Editing an antibody against a nucleotidyltransferase family protein

Our target was a nucleotidyltransferase family protein from Desulfovibrionaceae, possibly just one domain of it.

Target sequence: MINDGIAERHKKTLFKILADCPKVKQVILFGSRAMGSYTTQSDIDIALVGDELTLTDQTKILDAIEQTNIPQKVDIVLCRTISSDELLNHIEEFGVEWDVFVGVRG

Starting antibody Fv: VH: QVQLVESGGNVVQPGRSLRLSCTASGFEFKYYAMHWVRQAPDKGLEWVAIIKFLGDRKFYADSVKGRFTISRDNSKDTLYLQMNSLRAEDTAVYYCAKTGRLGEYGGAITVWGQGTTVTVSS VL: DIQMTQSPSTLSASVGDRVTITCRASQSISNFLAWYQQKPGKAPKLLIYKASSLQSGVPSRFSGSGSGTEFTLTISGLQPDDFATYYCQQVLGSRTFGQGTKVEIK

Predicted structure:
Amino acid sequence: MINDGIAERHKKTLFKILADCPKVKQVILFGSRAMGSYTTQSDIDIALVGDELTLTDQTKILDAIEQTNIPQKVDIVLCRTISSDELLNHIEEFGVEWDVFVGVRG
Amino acid sequence: QVQLVESGGNVVQPGRSLRLSCTASGFEFKYYAMHWVRQAPDKGLEWVAIIKFLGDRKFYADSVKGRFTISRDNSKDTLYLQMNSLRAEDTAVYYCAKTGRLGEYGGAITVWGQGTTVTVSS
Amino acid sequence: DIQMTQSPSTLSASVGDRVTITCRASQSISNFLAWYQQKPGKAPKLLIYKASSLQSGVPSRFSGSGSGTEFTLTISGLQPDDFATYYCQQVLGSRTFGQGTKVEIK
Repeated sequence: MINDGIAERHKKTLFKILADCPKVKQVILFGSRAMGSYTTQSDIDIALVGDELTLTDQTKILDAIEQTNIPQKVDIVLCRTISSDELLNHIEEFGVEWDVFVGVRG
Repeated sequence: QVQLVESGGNVVQPGRSLRLSCTASGFEFKYYAMHWVRQAPDKGLEWVAIIKFLGDRKFYADSVKGRFTISRDNSKDTLYLQMNSLRAEDTAVYYCAKTGRLGEYGGAITVWGQGTTVTVSS
Repeated sequence: DIQMTQSPSTLSASVGDRVTITCRASQSISNFLAWYQQKPGKAPKLLIYKASSLQSGVPSRFSGSGSGTEFTLTISGLQPDDFATYYCQQVLGSRTFGQGTKVEIK
């Protein structure tokens, strides 16, 4: 897989925030960083899978990310709220599932 | 262990319908795209259909569009293929197939069932 | 649909030979290519994913290379267990297979 260009310390911070939400079942990196076409300034585009996720959950996750020192803009989308077939296809074809829950389960 | 077990293959006349099932075990079925792939006697592999897991979107080979419907029941961990208006050229072994985790395998099929045989003849 | 042209259709070889099978896509598929091995009466099994990554449990004598439109599967030091039919598959969009290459005992 092509390197996503995200500093390891920032990735660990994102993993911790996302794992703290029990409604999150999968975390999928998509967009330029998943495809390897990113720049250092590219957004970090993350899709969350979970049937029970709400916009309130999304807001809480974004607020937690805002408190970090991650320099890139982090965009969070909930898969269940996406109506665009093109976006869903992009996420499923080019997305990279992150191992957010490894080590959290033991 | 990951297992896919197909059933429903039979001998039928042209124009009839048949429904194939594939029972999955050993993984979280609803988080994976699933395929049907067929192989006519002494022929190569032909991809038939995919059902994706984000939004259960469905795509078909041109040879089966309008006649076949792929579907899934995530509460039963079961994949289906409804085959209508069957033709002699649909005669094949039909395999149920699973993709791997997103990004890890690039969309490749990581697990295959053993197949179920459909014969369409007069 | 992306057409996959595989060659040769049949190949005769002896134990110990180096065997090369080629696959050409009608348009660029980046590294979205898989190779499968199939023995008579059995389901296929995955050998290579992402054009060059070896699936777990597959012997290191198998290797894949290529990107874009041209891909190769190489078997270095053919063994009796390798007499089988091999298929490439593009895994971008329509998921088309090559027509297969049967590797037979000379």

The site combined a strand surface, including Gln26, Ile28 and Val49, with a helical stretch running through Leu88 to Phe94 and the loop beyond it. Acidic side chains, among them Glu92, Glu93, Glu97 and Asp99, lay beside hydrophobic patches. Target residues carry no prefix here, while H: and L: mark the antibody's heavy and light chains, each numbered sequentially. All structures and binding outcomes were predictions of the interface, untested by experiment.

The first candidate combined L:F32V and L:G93H. L:Phe32 had packed against Phe94, and L:Gly93 had grazed Glu93. The modelled interaction got weaker. Neither new residue held a steady contact, and valine was probably too short to replace the aromatic ring, although the histidine may have contributed.

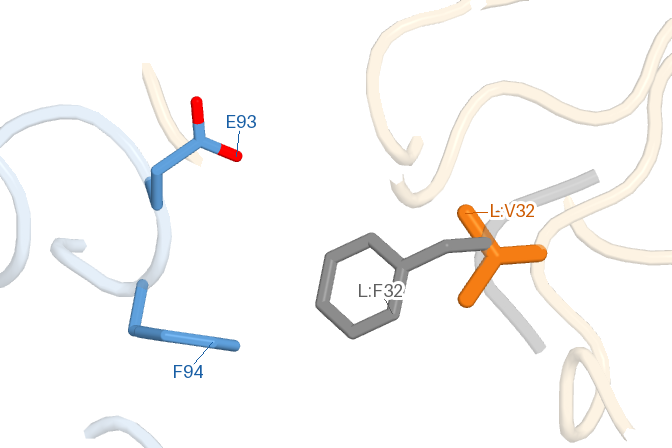
L:F32V near Glu93 and Phe94, with the old side chain gray, the new one orange and target residues blue. The close-ups each come from a single predicted structure, whose polar contacts are dashed; only those that persist from model to model count as bonds in the text.

Next came H:K52R alone, in CDR-H2. The lysine had hydrogen-bonded to Asn89, packed against Glu92 and formed a salt bridge with Glu93. This candidate was far inferior by the score. No reliable pose emerged, so the contacts could not explain why keeping the positive charge was insufficient in this setting.

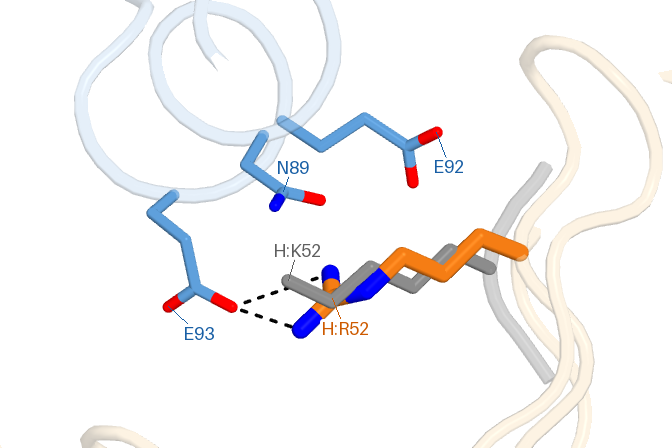
H:K52R with Asn89, Glu92 and Glu93.

H:Y31F was paired with L:G93A. H:Tyr31 had rested on Lys25, Gln26 and Val49, while L:Gly93 only brushed Glu93. The predicted interaction weakened. Phenylalanine kept just Gln26, alanine found no lasting partner, and the salt bridge from H:Lys30 to Asp51 disappeared. The tyrosine hydroxyl may have helped seat CDR-H1, but either edit could have been responsible.

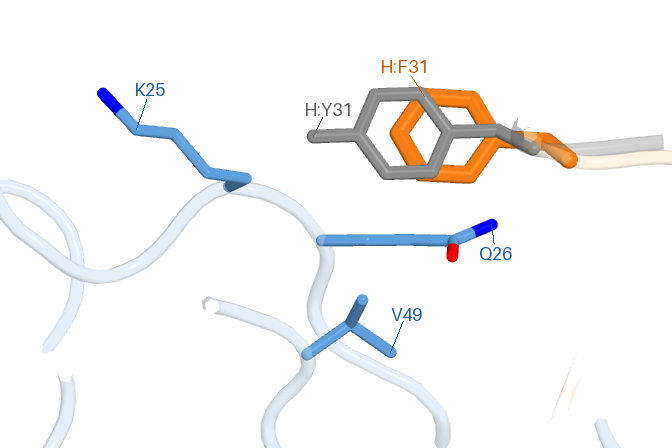
H:Y31F beside Lys25, Gln26 and Val49.

Another candidate carried H:L54P and H:R101Y. H:Leu54 had packed against Cys79, Ile91 and Glu92, with its backbone hydrogen-bonded to Glu92, and H:Arg101 had salt-bridged Glu97 and Asp99. The modelled interaction became much weaker, and the antibody could not be placed with confidence. Proline lacks a backbone NH and tyrosine lacks a positive charge, so two anchors may have gone at once.

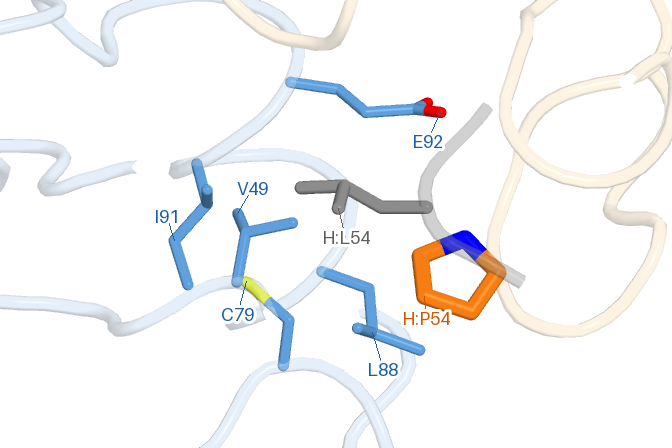
H:L54P among Cys79, Leu88, Ile91 and Glu92.

Then came H:K58T with L:F32Y. H:Lys58 had no stable target contact, and L:Phe32 lay against Phe94. By the score, the result was far inferior. Tyrosine still met Phe94 and threonine engaged nothing, but contacts elsewhere with Asp51, Val49 and Asp85 were lost. That suggested a shifted pose, whose cause the local contacts left unclear.

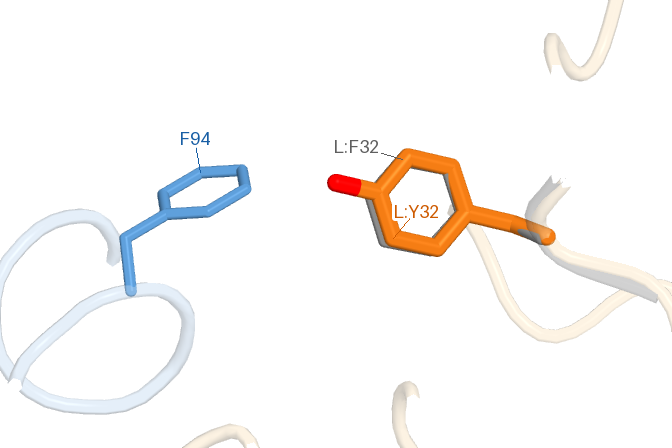
L:F32Y beside Phe94, with the old binder overlaid on the new pose.

H:G55Q placed a side chain in CDR-H2 where glycine had made no steady contact. The modelled interaction got stronger, and this became the best design so far. Glutamine hydrogen-bonded to the backbones of Cys79 and Ile82 and packed against Leu88. Reaching those backbone groups apparently outweighed the contacts that H:Lys52 lost with Asn89 and H:Phe53 lost with Glu92.

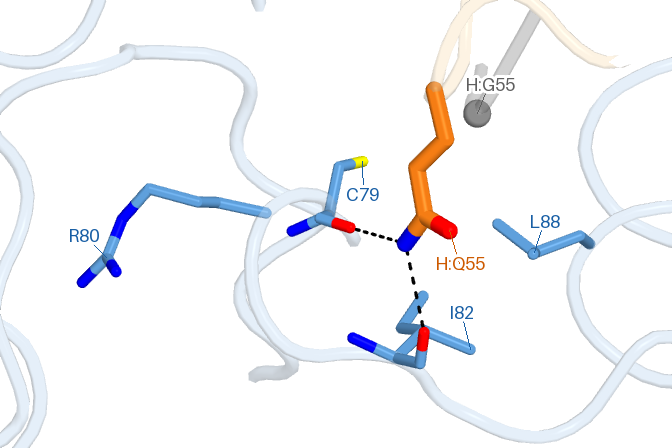
H:G55Q with Cys79, Arg80, Ile82 and Leu88.

On that background came H:K30E and H:T99D. H:Lys30 had paired with Asp51, whereas H:Thr99 had no regular partner. The candidate proved inferior by the score. Neither acid engaged the target, and H:Leu102 lost its backbone hydrogen bond to Glu97. Adding two negative charges opposite an acidic surface plausibly did the harm.

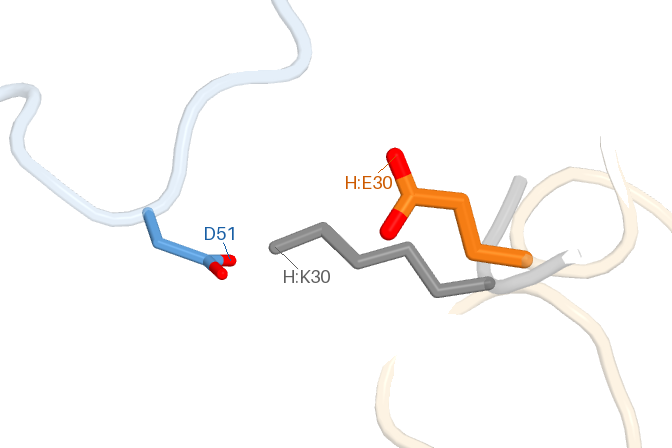
H:K30E near Asp51.

H:F53V and H:L54G shrank two neighbors. H:Phe53 had leaned on Val49, and H:Leu54 had nestled among Cys79, Leu88, Ile91 and Glu92. The predicted interaction was much weaker, with no dependable pose. Removing so much hydrophobic bulk probably left CDR-H2 poorly supported.

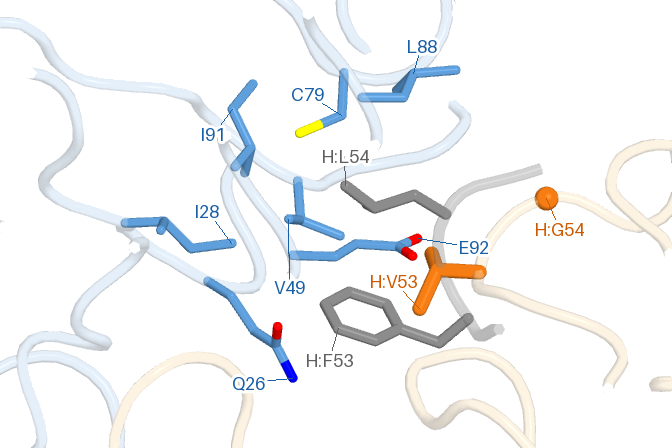
H:L54G and H:F53V facing Ile28, Val49, Cys79, Leu88, Ile91 and Glu92.

H:K52R returned, now with H:G107N. The lysine had been touching Glu92 and salt-bridging Glu93, while H:Gly107, in CDR-H3, had no persistent contact. The modelled interaction strengthened, and both edits were carried forward. Arginine bridged both glutamates, and asparagine hydrogen-bonded to the Glu93 backbone, while H:Arg57 gained a bridge to Glu92 and L:Gly93 a backbone bond to Glu93. Since arginine alone had fared badly, it seemed to depend on its surroundings, perhaps H:Gln55 or H:Asn107.

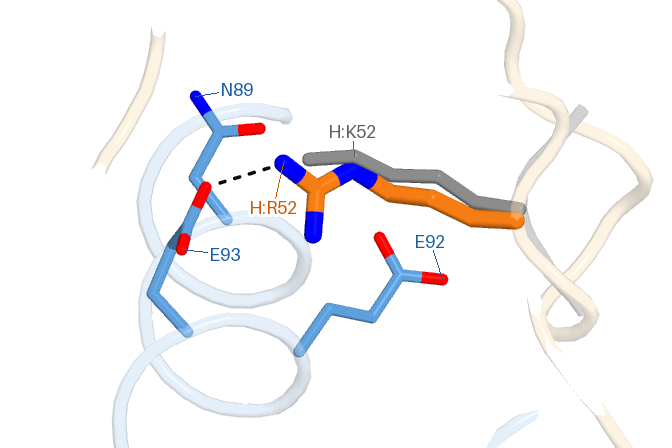
H:K52R alongside Asn89, Glu92 and Glu93.

The following candidate joined H:K30I to the reversal H:R52K. H:Lys30 was now barely reaching Asp51, and H:Arg52 bridged Glu92 and Glu93. The modelled interaction was essentially unchanged, so neither edit was kept. Isoleucine made no firm contact, and lysine retained only the Glu93 bridge. Unless the edits offset each other, either basic residue served at H:52, hinting that H:Asn107 had mattered more to the preceding gain.

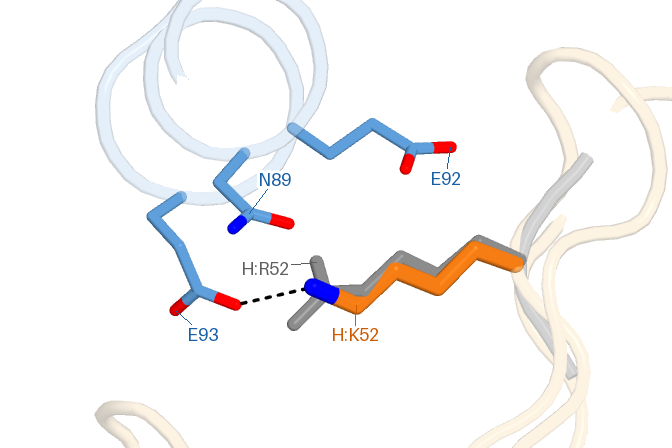
H:R52K with Asn89, Glu92 and Glu93.

H:Q55R replaced the glutamine that held the Cys79 and Ile82 backbones and touched Leu88. It came out level by the score, and glutamine stayed. Arginine preserved those contacts and added a hydrogen bond to the Arg80 backbone. A long hydrogen-bond donor seemed sufficient here, with or without charge.

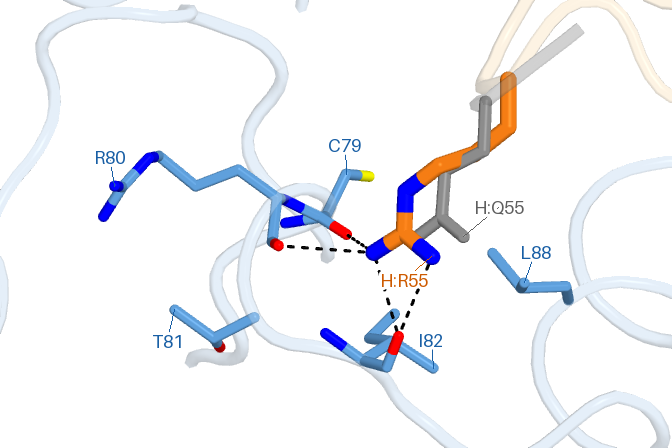
H:Q55R beside Cys79, Arg80, Ile82 and Leu88.

H:R101K was tried with L:R95H. H:Arg101 had salt-bridged Glu97 and Asp99, and L:Arg95 had done the same with Glu93. The predicted interaction held about steady, and the edits were set aside. Lysine kept the Asp99 bridge and still packed against Glu97, while histidine lost touch with the target. Some of these salt bridges appeared dispensable.

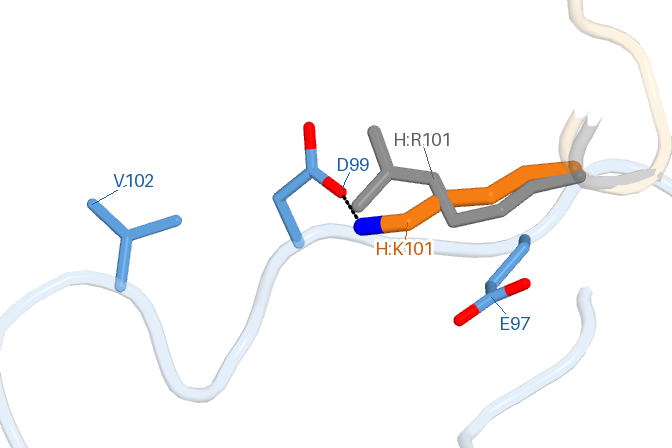
H:R101K near Glu97, Asp99 and Val102.

Then H:T99Q was combined with L:V91T. H:Thr99 had lacked a steady contact, and L:Val91 had just skimmed Glu93. This candidate was superior by the score and became the best design so far. Glutamine only grazed Glu92, and threonine only grazed Glu93, though H:Phe53 gained packing against Ile28. Such faint direct contacts did not explain the gain, which may have come from a subtle reseating of the loops.

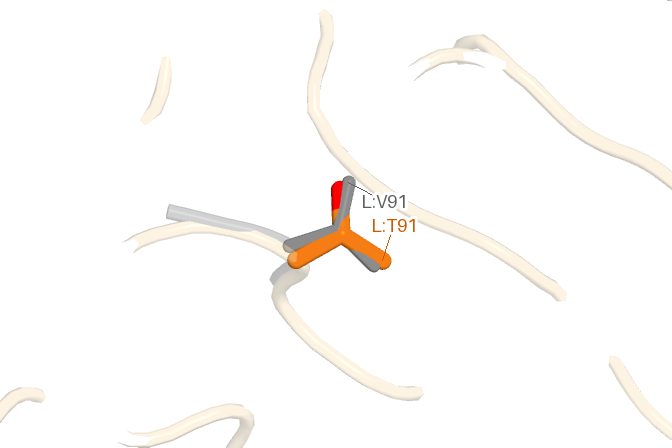
L:V91T, with no target residue close enough to be drawn.

L:R95F exchanged the arginine that paired with Glu93 for an aromatic ring. The modelled interaction scarcely moved, and arginine was retained. Phenylalanine found no partner, and L:Gly93 lost its backbone bond to Glu93. As the histidine variant had suggested, this bridge was probably redundant, with H:Arg52 also serving Glu93.

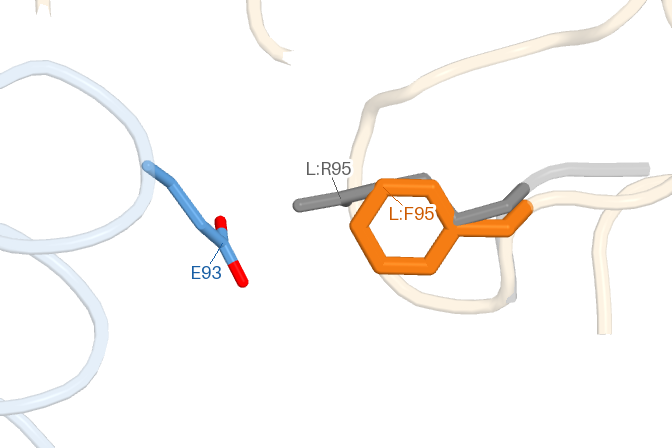
L:R95F near Glu93.

H:R52K appeared again, this time with H:L54D. The arginine had bridged Glu92 and Glu93, and the leucine had filled the patch formed by Cys79, Leu88, Ile91 and Glu92. The modelled interaction got far weaker. Lysine maintained both bridges, but aspartate gave up the packing and brought a negative charge close to Glu92. Because lysine had been tolerated before, aspartate was the likelier cause.

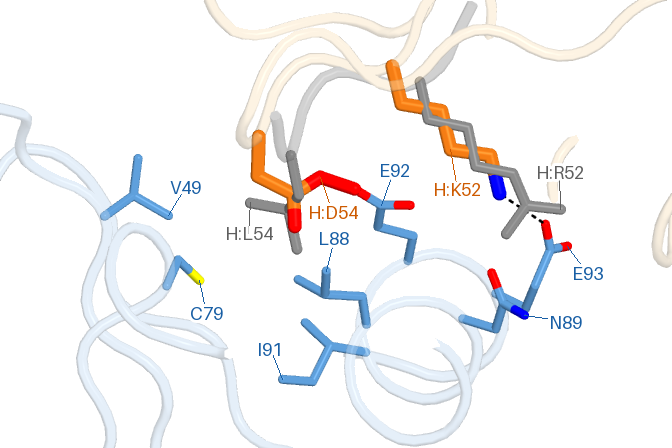
H:L54D and H:R52K with Cys79, Leu88, Ile91, Glu92 and Glu93.

H:F53E came with L:L92A. H:Phe53 had packed against Ile28, and L:Leu92 against Phe94. The pair was inferior by the score. The new glutamate sat near the like-charged Glu92, and alanine merely brushed Glu93. Charge repulsion and the loss of two hydrophobic contacts could each have contributed.

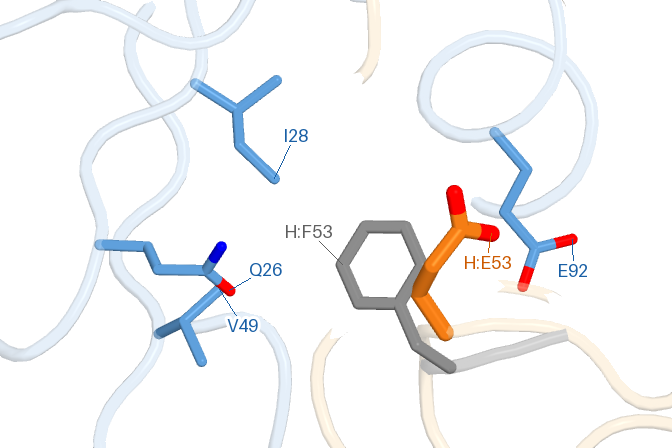
H:F53E among Gln26, Ile28, Val49 and Glu92.

H:G103L altered the CDR-H3 glycine whose backbone hydrogen-bonded to that of Gly95. The predicted interaction weakened sharply, and no convincing pose remained. A bulky side chain probably obstructed the close approach of the two backbones, or disfavored a loop shape that glycine allowed.

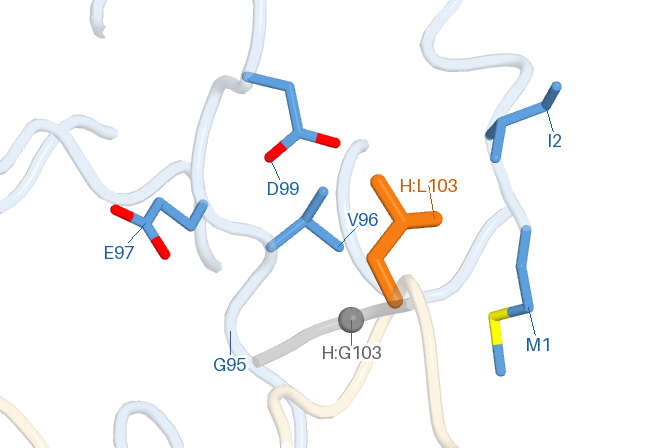
H:G103L near Gly95, Val96, Glu97 and Asp99.

H:F53V was also tested with H:G103N, changing the ring that touched Ile28 and the glycine that bonded to Gly95. The modelled interaction came out weaker. Valine barely reached Gln26 and Glu92, and asparagine packed against Val96 but lost the backbone bond. This was consistent with a preference for glycine, though the smaller side chain at H:53 may have shared the cost.

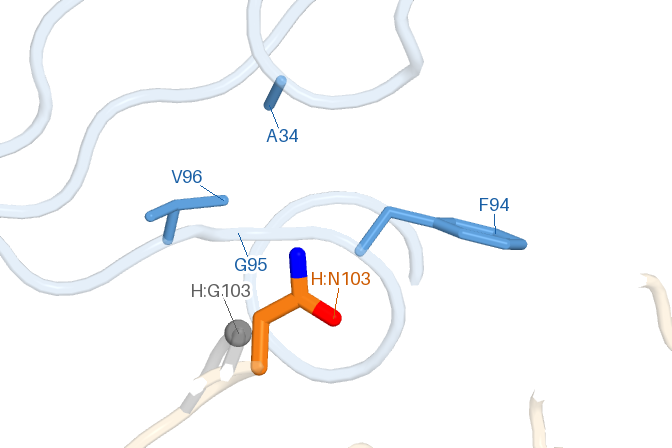
H:G103N beside Phe94, Gly95 and Val96.

The best design overall carried H:K52R, H:G55Q, H:T99Q, H:G107N and L:V91T. It was far superior to the start by the score, with a confidently predicted interface.

Final antibody Fv: VH: QVQLVESGGNVVQPGRSLRLSCTASGFEFKYYAMHWVRQAPDKGLEWVAIIRFLQDRKFYADSVKGRFTISRDNSKDTLYLQMNSLRAEDTAVYYCAKQGRLGEYGNAITVWGQGTTVTVSS VL: DIQMTQSPSTLSASVGDRVTITCRASQSISNFLAWYQQKPGKAPKLLIYKASSLQSGVPSRFSGSGSGTEFTLTISGLQPDDFATYYCQQTLGSRTFGQGTKVEIK

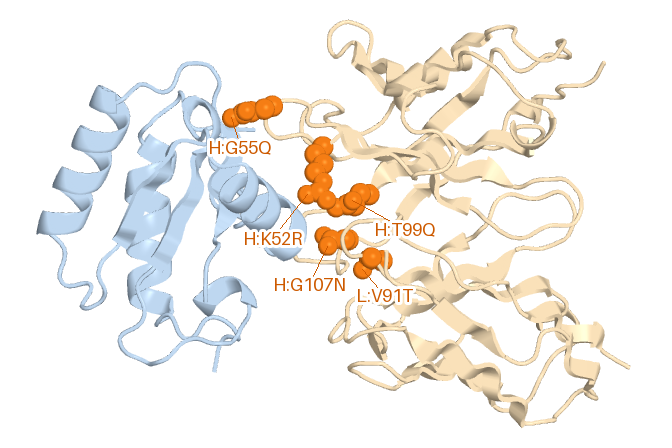
The whole final complex, with the target pale blue, the binder pale orange and side chains that differ from the start as orange spheres.

So what did this target want? The predictions favored hydrophobic side chains at H:53 and H:54, against Ile28 and the patch around Leu88 and Ile91, followed by a long donor at H:55, glutamine or arginine, reaching the backbones of Cys79 and Ile82. They favored basic residues at H:52, H:57 and H:101 facing the acidic side chains, although the bridge from L:Arg95 was expendable. In CDR-H3, H:Leu102 and H:Gly103 paired with the backbones of Glu97 and Gly95, and H:Asn107 reached that of Glu93. At the edges, the preferred designs kept H:Tyr31 on the strands and L:Phe32 and L:Leu92 on Phe94, while H:Gln99 and L:Thr91 helped as a pair for unclear reasons.

The predictions argued against adding acids near Glu92 or Asp51, shrinking the hydrophobic anchors, or putting a side chain at H:103. They also cautioned against assuming that a conservative swap was safe, since arginine at H:52 was favorable only in the company of other edits.